# Fitting a nanobody to a DinB-like protein

A stretch of exposed backbone flanked by greasy and charged side chains asks several things of a binder at once. It has to line up hydrogen bonds, cover hydrophobic surface and accommodate charges that are comfortable in water. That is the problem at this site on a bacterial DinB-like domain-containing protein, where a loop runs between helices rich in acidic residues.

Target sequence: MVPYTLAIELTPTTLRRLIDCVHADRYAEALEPDRFTLTEMVAHLADWEDLFLDRMRLAHEAPGSTVVVYDEGERAVEKHYSTRDLQHELDVFENRRRDTMDFLNGLSEEEWSKSFLHPQRGPLTIRDQVTMLLGHDLYHLEQASQYLR

Starting nanobody: QVQLVESGGGLVQAGGSLRLSCAASGRLSSLLAIGWFRQAQGKEREFVATIILSDGRTYYTNSVKGRFTISRDDATNTVYLQMNSLKPEDTAIYYCAAALAIGPDGSLLPNFVNYWGQGTQVTVSS

The two are predicted to dock like this:
């Protein structure tokens, strides 16, 4: 449990270090036709942080509650990721991850097992959501690292 | 995003009826449910009723079961609350609410409501 929270707490710092090595004229560059640009990826991280935290808060307050499922691509268009300011979205992501850490650090051992209902995946505990968040962070850190070349 | 506009409130004698309307507009496809809350003076907002948008299932708080009916008209994106056999304790501001999540008992949770209407006053005189 503790190792997961320590790891995800560091993601915003790692991401900022990677982005500091990328020229700003590349922020809107798509490395592949159907992939997020760096700006869109950072906006995605900021946007979905609130969604993940809302799901965990719901599991905590009302275990067994059902959440909505979003299509990642449709959400990106709806929320206008392509027109965002990358540095602003990075600040948003850092602040929202801080809110997530505050929430998680307040949980008792038993509360980590509280769950919400995903319509397709079934019950997911707060612990499951944090494990998935760790994988989600690593996936997007790898995407950002491709801009170092 | 989503806008909710209530209408139909007013003054009615005990035993009477009112129908509240909630006109919903905007990006409705992401919502799981629309419902009603009410707030009597000096009290917290109280869940009243839910309708699930995908299949039309309905849920009610115990104090209104058998008296209130929630329904919707998909053609106009309007949700209705038919309130029959009204009692003085039903006096409150009634709020339309839209949510991306529903509780395990079908209720909406006020801290997790994503969109609120402006509210409409219902006053039931004895």
């Amino acid at each position: 449990m503790v190792p997961y929270t320590l790891a995800i707490e560091l993601t915003p710092t790692t991401l900022r270090r990677l982005i500091d090595c990328v020229h700003a004229d590349r922020y809107a560059e798509a490395l592949e036709p159907d992939r997020f640009t760096l700006t869109e990826m950072v906006a995605h991280l900021a946007d979905w942080e609130d969604l993940f935290l809302d799901r965990m808060r719901l599991a905590h307050e009302a275990p067994g509650s059902t959440v909505v499922v979003y299509d990642e691509g449709e959400r990106a268009v709806e929320k206008h990721y392509s027109t965002r300011d990358l540095q602003h979205e990075l600040d948003v992501f850092e602040n929202r991850r801080r809110d997530t850490m505050d929430f998680l650090n307040g949980l008792s051992e038993e509360e980590w097992s509280k769950s919400f209902l995903h319509p397709q995946r079934g019950p997911l505990t707060i612990r499951d959501q944090v494990t998935m968040l760790l994988g989600h962070d690593l996936y997007h850190l790898e995407q950002a690292s491709q801009y170092l070349r | 995003q989503v806008q909710l506009v209530e209408s139909g409130g007013g003054l009615v004698q005990a035993g009477g009826s009112l129908r509240l309307s909630c006109a919903a507009s905007g990006r409705l496809s992401s919502l799981l449910a629309i419902g009603w809350f009410r707030q009597a003076q000096g009290k917290e907002r109280e869940f009243v009723a839910t309708i699930i948008l995908s299949d039309g299932r309905t849920y009610y708080t115990n104090s209104v079961k058998g008296r209130f009916t929630i329904s919707r008209d998909d053609a106009t994106n309007t949700v209705y609350l038919q309130m029959n056999s009204l009692k003085p304790e039903d006096t409150a501001i009634y709020y339309c609410a839209a949510a991306l999540a529903i509780g395990p008992d079908g209720s909406l949770l006020p801290n997790f409501v994503n969109y609120w209407g402006q509210g409409t006053q219902v006053t039931v005189s004895s």

The structures and binding effects described here may be plausible, but all are computed and none is measured. Each variant is built on the working design, the best one so far. Residues are numbered sequentially along each chain, without an antibody numbering scheme.

At the start, L100 and I102 in the nanobody's CDR3 loop form backbone-to-backbone hydrogen bonds with target V68 and T66, respectively. The CDR1 loop rests against the same stretch and reaches to target E78.

## R27K + G103E

Binder R27 forms a salt bridge with target E78, while G103 only grazes target S65. Swapping them for lysine and glutamate is predicted to diminish binding sharply.

The variant cannot be placed reliably on the target, so it offers no contacts to interpret. Lysine's shorter reach could matter, as could a new negative charge near an acidic surface.

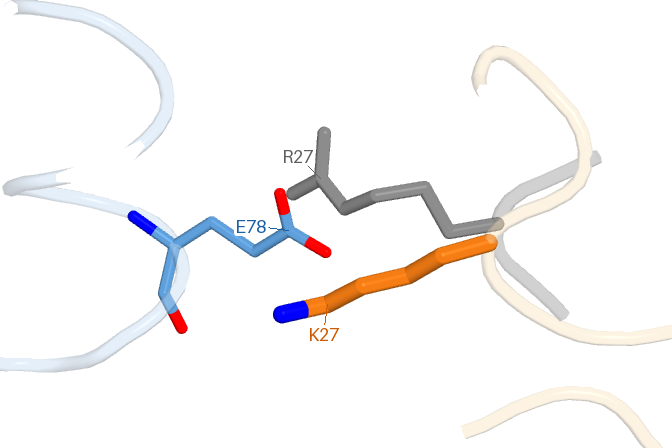
R27K is laid onto the earlier design's pose near target E78, with the old side chain gray, the new one orange and the target blue. Only one of the repeated predictions is pictured each time, with dashes for its possible hydrogen bonds; the text follows the consensus of the predictions, so the two can differ.

## G103F + N111K

Here phenylalanine replaces binder G103, beside target S65, and lysine replaces N111, which lightly brushes target E61. The pair is expected to reduce affinity.

Again no dependable bound arrangement emerges. Glycine may allow a backbone shape that larger residues resist, though the lysine could also be responsible.

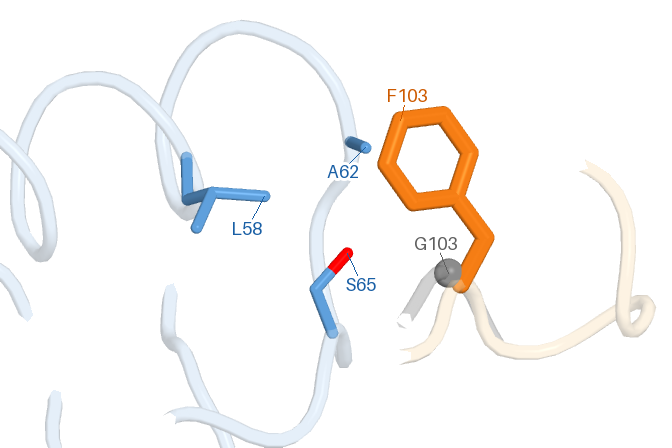
G103F is shown with target L58, A62 and S65.

## L28I + S30G

In CDR1, L28 has no lasting contact with the target, and S30 skims target V68 and Y70. With both swaps, predicted binding is essentially unchanged, and the starting nanobody remains the working design.

I28 still finds no steady partner, and G30 just reaches V68. Binder N111 gains a hydrogen bond to target E61, with no evident net benefit. Both original side chains probably contribute little.

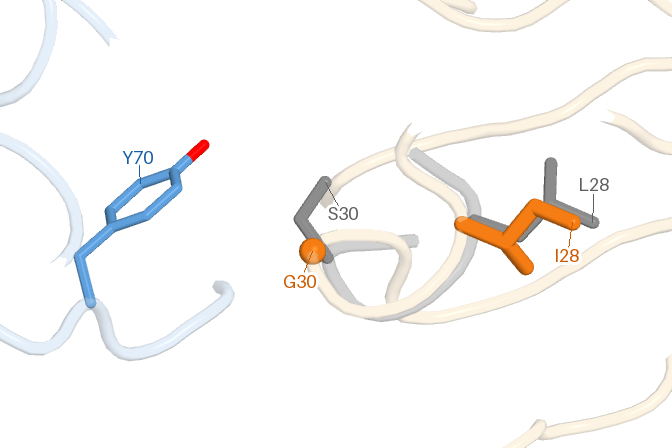
S30G and L28I appear with target Y70.

## S30N + L109V

This variant lengthens binder S30, at the fringe of target V68 and Y70, and shortens L109, which lies against target A62. It is predicted to boost binding greatly and becomes the working design.

N30 now rests against Y70, V109 keeps the A62 contact, and binder N111 both hydrogen-bonds to target E61 and presses against it. Asparagine may reach the aromatic ring better, while valine may let CDR3 settle closer. Neither swap can be credited alone.

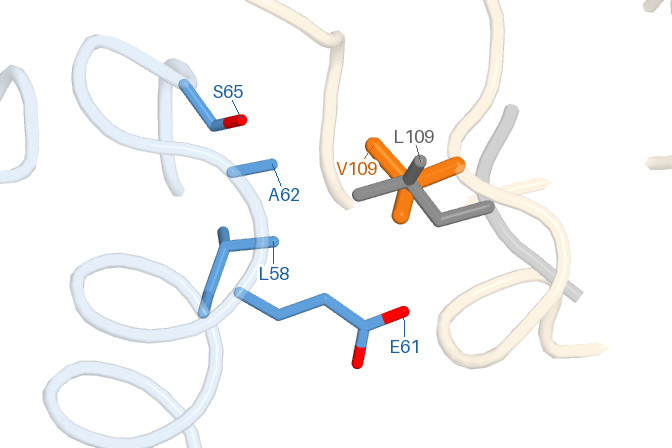
L109V is shown among target L58, E61, A62 and S65.

## L32T + P104L

Both binder positions lie along the target loop, L32 against T66 and V68, and P104 against G64 and S65. Replacing them is expected to reduce affinity substantially.

The binding geometry becomes uncertain. Threonine offers less hydrophobic surface than leucine, and losing proline may loosen CDR3. Either could undermine the fit.

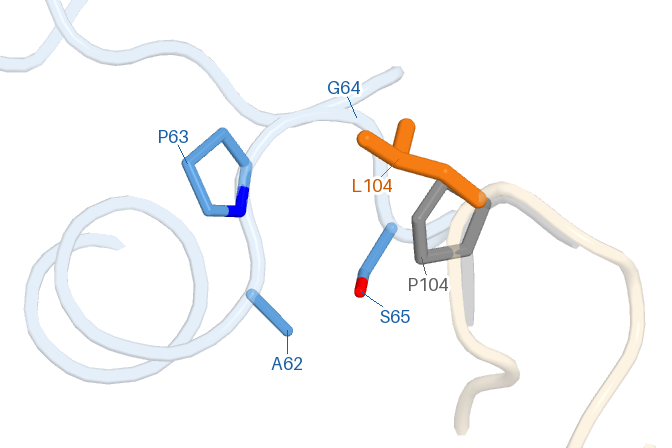
P104L is overlaid on the earlier design's pose beside target A62, P63, G64 and S65.

## G103H + F112M

Binder G103 has only its glancing contact with target S65, whereas F112 nestles against target R57, L58 and E61. Histidine and methionine in their places are predicted to diminish binding severely.

No trustworthy complex results. A flat ring plausibly suits the surface formed by L58 and the carbon stems of its charged neighbors better than flexible methionine does. The lost glycine is also a suspect.

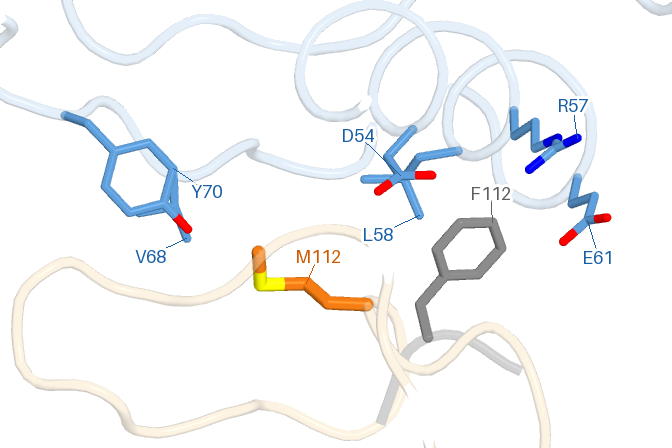
F112M is shown with target D54, R57, L58, E61, V68 and Y70.

## L32W + A101V

These swaps add bulk at binder L32, which covers target T66 and V68, and at A101, which just meets target L58 and T66. Expected affinity is much reduced.

The nanobody's position is left unresolved. Extra volume so near the backbone hydrogen bonds might push the chains apart, though no contacts are available to confirm it.

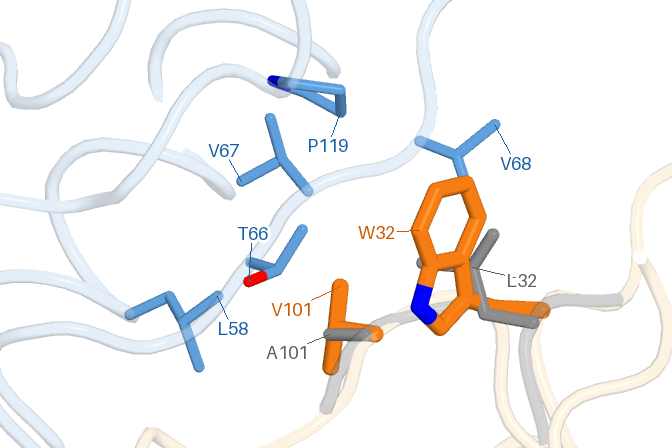
L32W and A101V appear with target L58, T66, V67, V68 and P119.

## R27K + F112L

Binder R27 lies along target E78 and forms a salt bridge with it, and F112 covers target R57, L58 and E61. The swaps preserve charge and hydrophobicity, respectively. Together they are predicted to diminish binding steeply.

There is no reliable picture of the new interface. Staying within a chemical class is apparently not enough, perhaps because leucine lacks the ring's broad face.

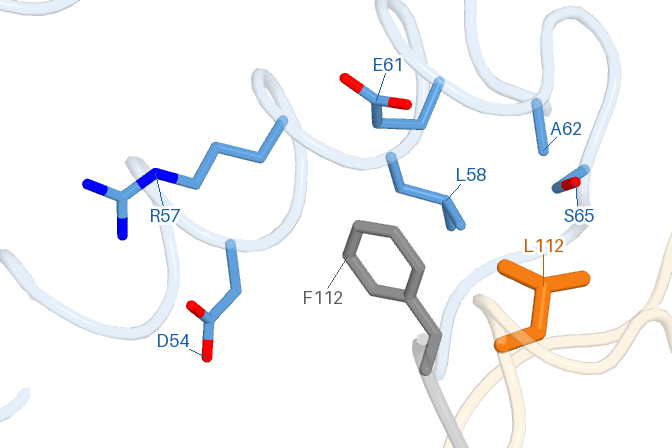
F112L is shown with target D54, R57, L58, E61, A62 and S65.

## P104L + F112L

Leucine now replaces both binder P104, next to target G64 and S65, and F112, on the helical patch around target L58. This is expected to reduce affinity by a wide margin.

The variant has no convincing placement. Each swap has already appeared in another unfavorable pair, which suggests that these rings matter without showing what each contributes.

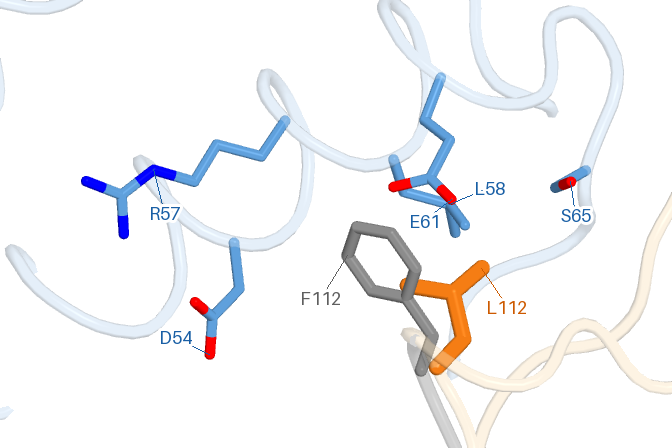
F112L is laid onto the earlier design's pose with target D54, R57, L58, E61 and S65.

## P104T + F112I

The same binder positions, facing the target loop and helix respectively, receive side chains that branch close to the backbone. Predicted binding is greatly diminished.

Once more the complex is poorly defined. Threonine probably cannot mimic proline's constraint, nor isoleucine the shape of phenylalanine.

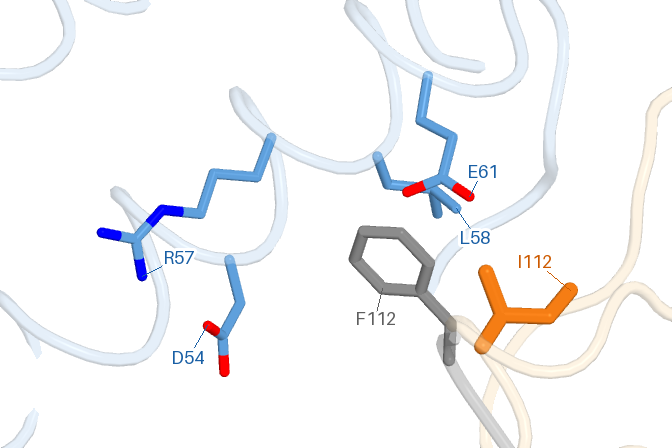
F112I is superimposed on the earlier design's pose near target D54, R57, L58 and E61.

## R27Y + L100P

Binder R27 holds its salt bridge to target E78, while L100 leans on target V68 and bonds to its backbone. Tyrosine and proline here are expected to enhance affinity, and both join S30N + L109V in the working design.

Y27 lies against E78 and hydrogen-bonds to target E74, so the salt bridge appears dispensable. P100 gives up the close packing with V68 but keeps the backbone bond, which proline can accept through its carbonyl. Binder P104 also eases off target S65. The gain may come from tyrosine's new bond, a stiffer CDR3 or both.

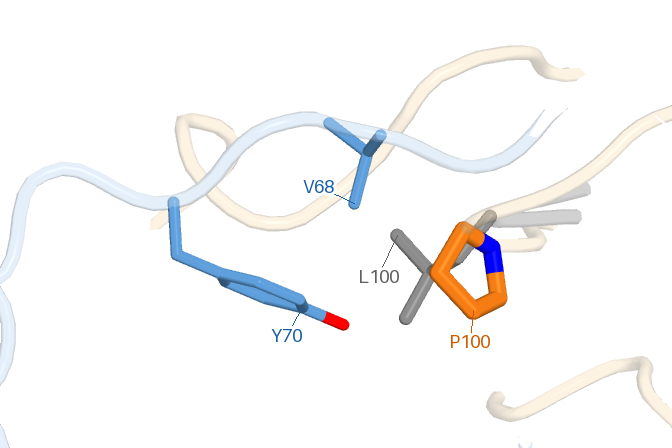
L100P is shown with target V68 and Y70.

## S29L + I102L

Binder S29 makes faint contact with target V68, and I102 pairs its backbone with target T66. Leucine at both positions is predicted to diminish binding strongly.

L102 retains the backbone bond, L29 brushes target V68 and E74, and binder A101 settles against target L58. These contacts do not explain the loss.

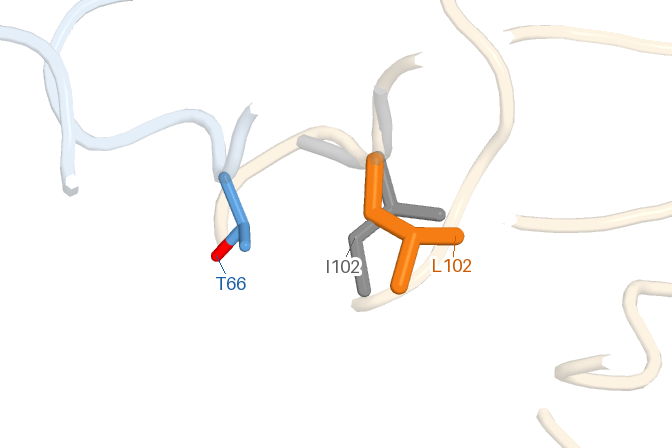
I102L appears beside target T66.

## N30L + A101Y

Binder N30 sits against target Y70, and A101 lightly touches target L58, T66 and V67. The swaps are expected to reduce affinity greatly.

L30 keeps the Y70 contact and Y101 presses against L58 and V67, but binder L32 loses its hold on target V68. As with A101V, a larger residue may crowd this spot, here making contacts at a neighbor's expense. The loss of the polar amide at position 30 may also count.

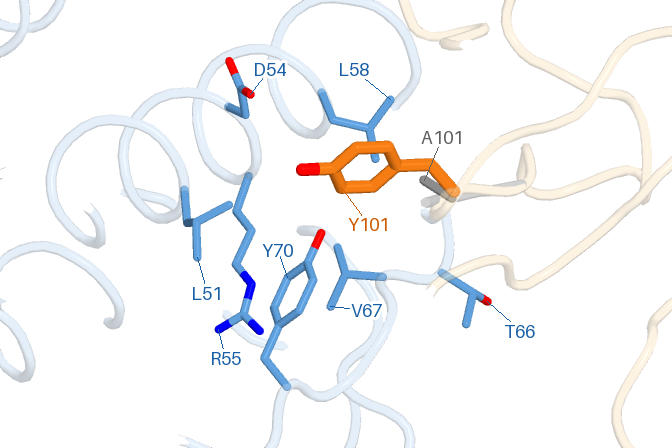
A101Y is shown among target L51, D54, R55, L58, T66, V67 and Y70.

## N30K + F112L

This variant puts a positive charge at binder position 30, beside target Y70, and removes the F112 ring from target R57, L58 and E61. It is predicted to diminish binding drastically.

No clear binding mode remains. That is true of every variant replacing F112, whatever the accompanying swap, which makes the missing ring the likelier cause.

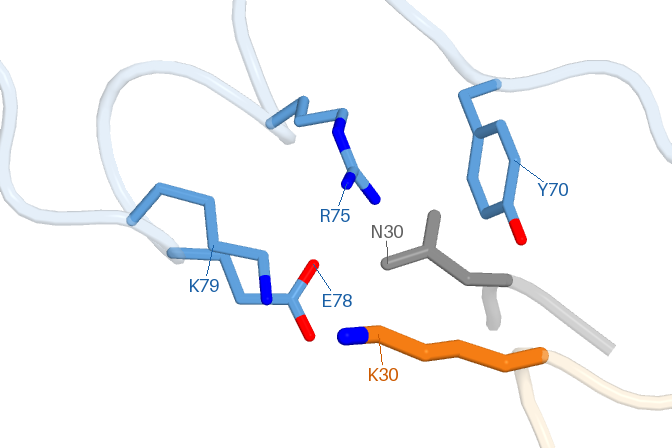
N30K is shown with target Y70, R75, E78 and K79.

## N30G + V109L

Binder N30 loses the side chain that meets target Y70, and V109, now against target L58 and A62, reverts to leucine. Expected affinity holds about level, so the working design stays as it is.

G30 only skims target V68 and Y70, and L109 rests on A62. Binder A101 gains packing against L58, while N111 loses its packing against target E61. These shifts may offset each other. The result also suggests that the earlier benefit of S30N + L109V depends on the surrounding sequence.

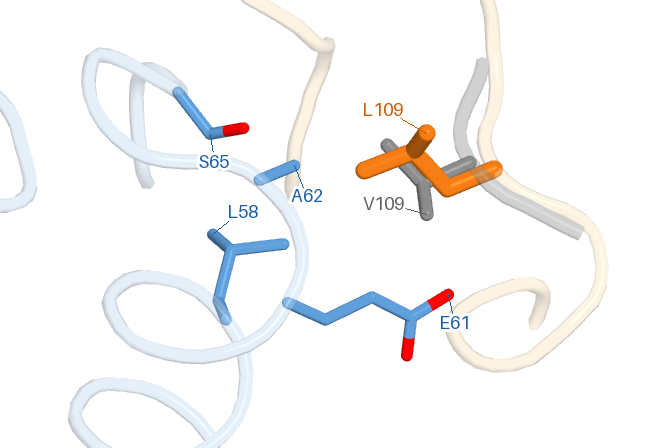
V109L appears with target L58, E61, A62 and S65.

## The final design: R27Y + S30N + L100P + L109V

The best design overall carries these four swaps. Together they are predicted to boost binding greatly over the start, and the interface is modelled with confidence.

Final sequence: QVQLVESGGGLVQAGGSLRLSCAASGYLSNLLAIGWFRQAQGKEREFVATIILSDGRTYYTNSVKGRFTISRDDATNTVYLQMNSLKPEDTAIYYCAAAPAIGPDGSLVPNFVNYWGQGTQVTVSS

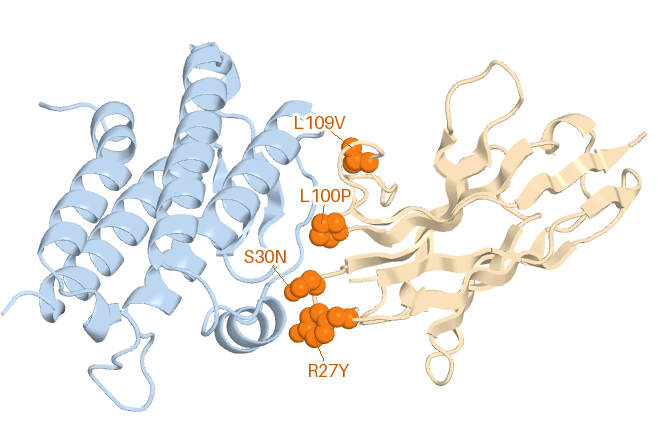
The final complex has the target in pale blue and the binder in pale orange, with the side chains changed from the start as orange spheres.

## What this target wants

The predictions favor a binder that pairs its backbone with target V68 and T66 through positions 100 and 102, here proline and isoleucine. Around those bonds, they favor a medium-sized hydrophobic residue, leucine, at binder position 32 and proline at 104. Phenylalanine at 112, covering target R57, L58 and E61, is the most consistent preference.

At the edges, the favored design puts tyrosine at 27 to meet target E74 and E78, and a polar asparagine at 111 to bond with target E61. Asparagine at 30 and a compact valine at 109 suit target Y70 and the L58 and A62 patch, although glycine and leucine together do about as well.

The predictions argue against aliphatic replacements for binder F112, extra bulk at A101 or G103, lysine at 27, replacing L32 or P104, and the combination S29L + I102L. Because every swap comes with a partner, these warnings are firmest where the same position recurs with different partners.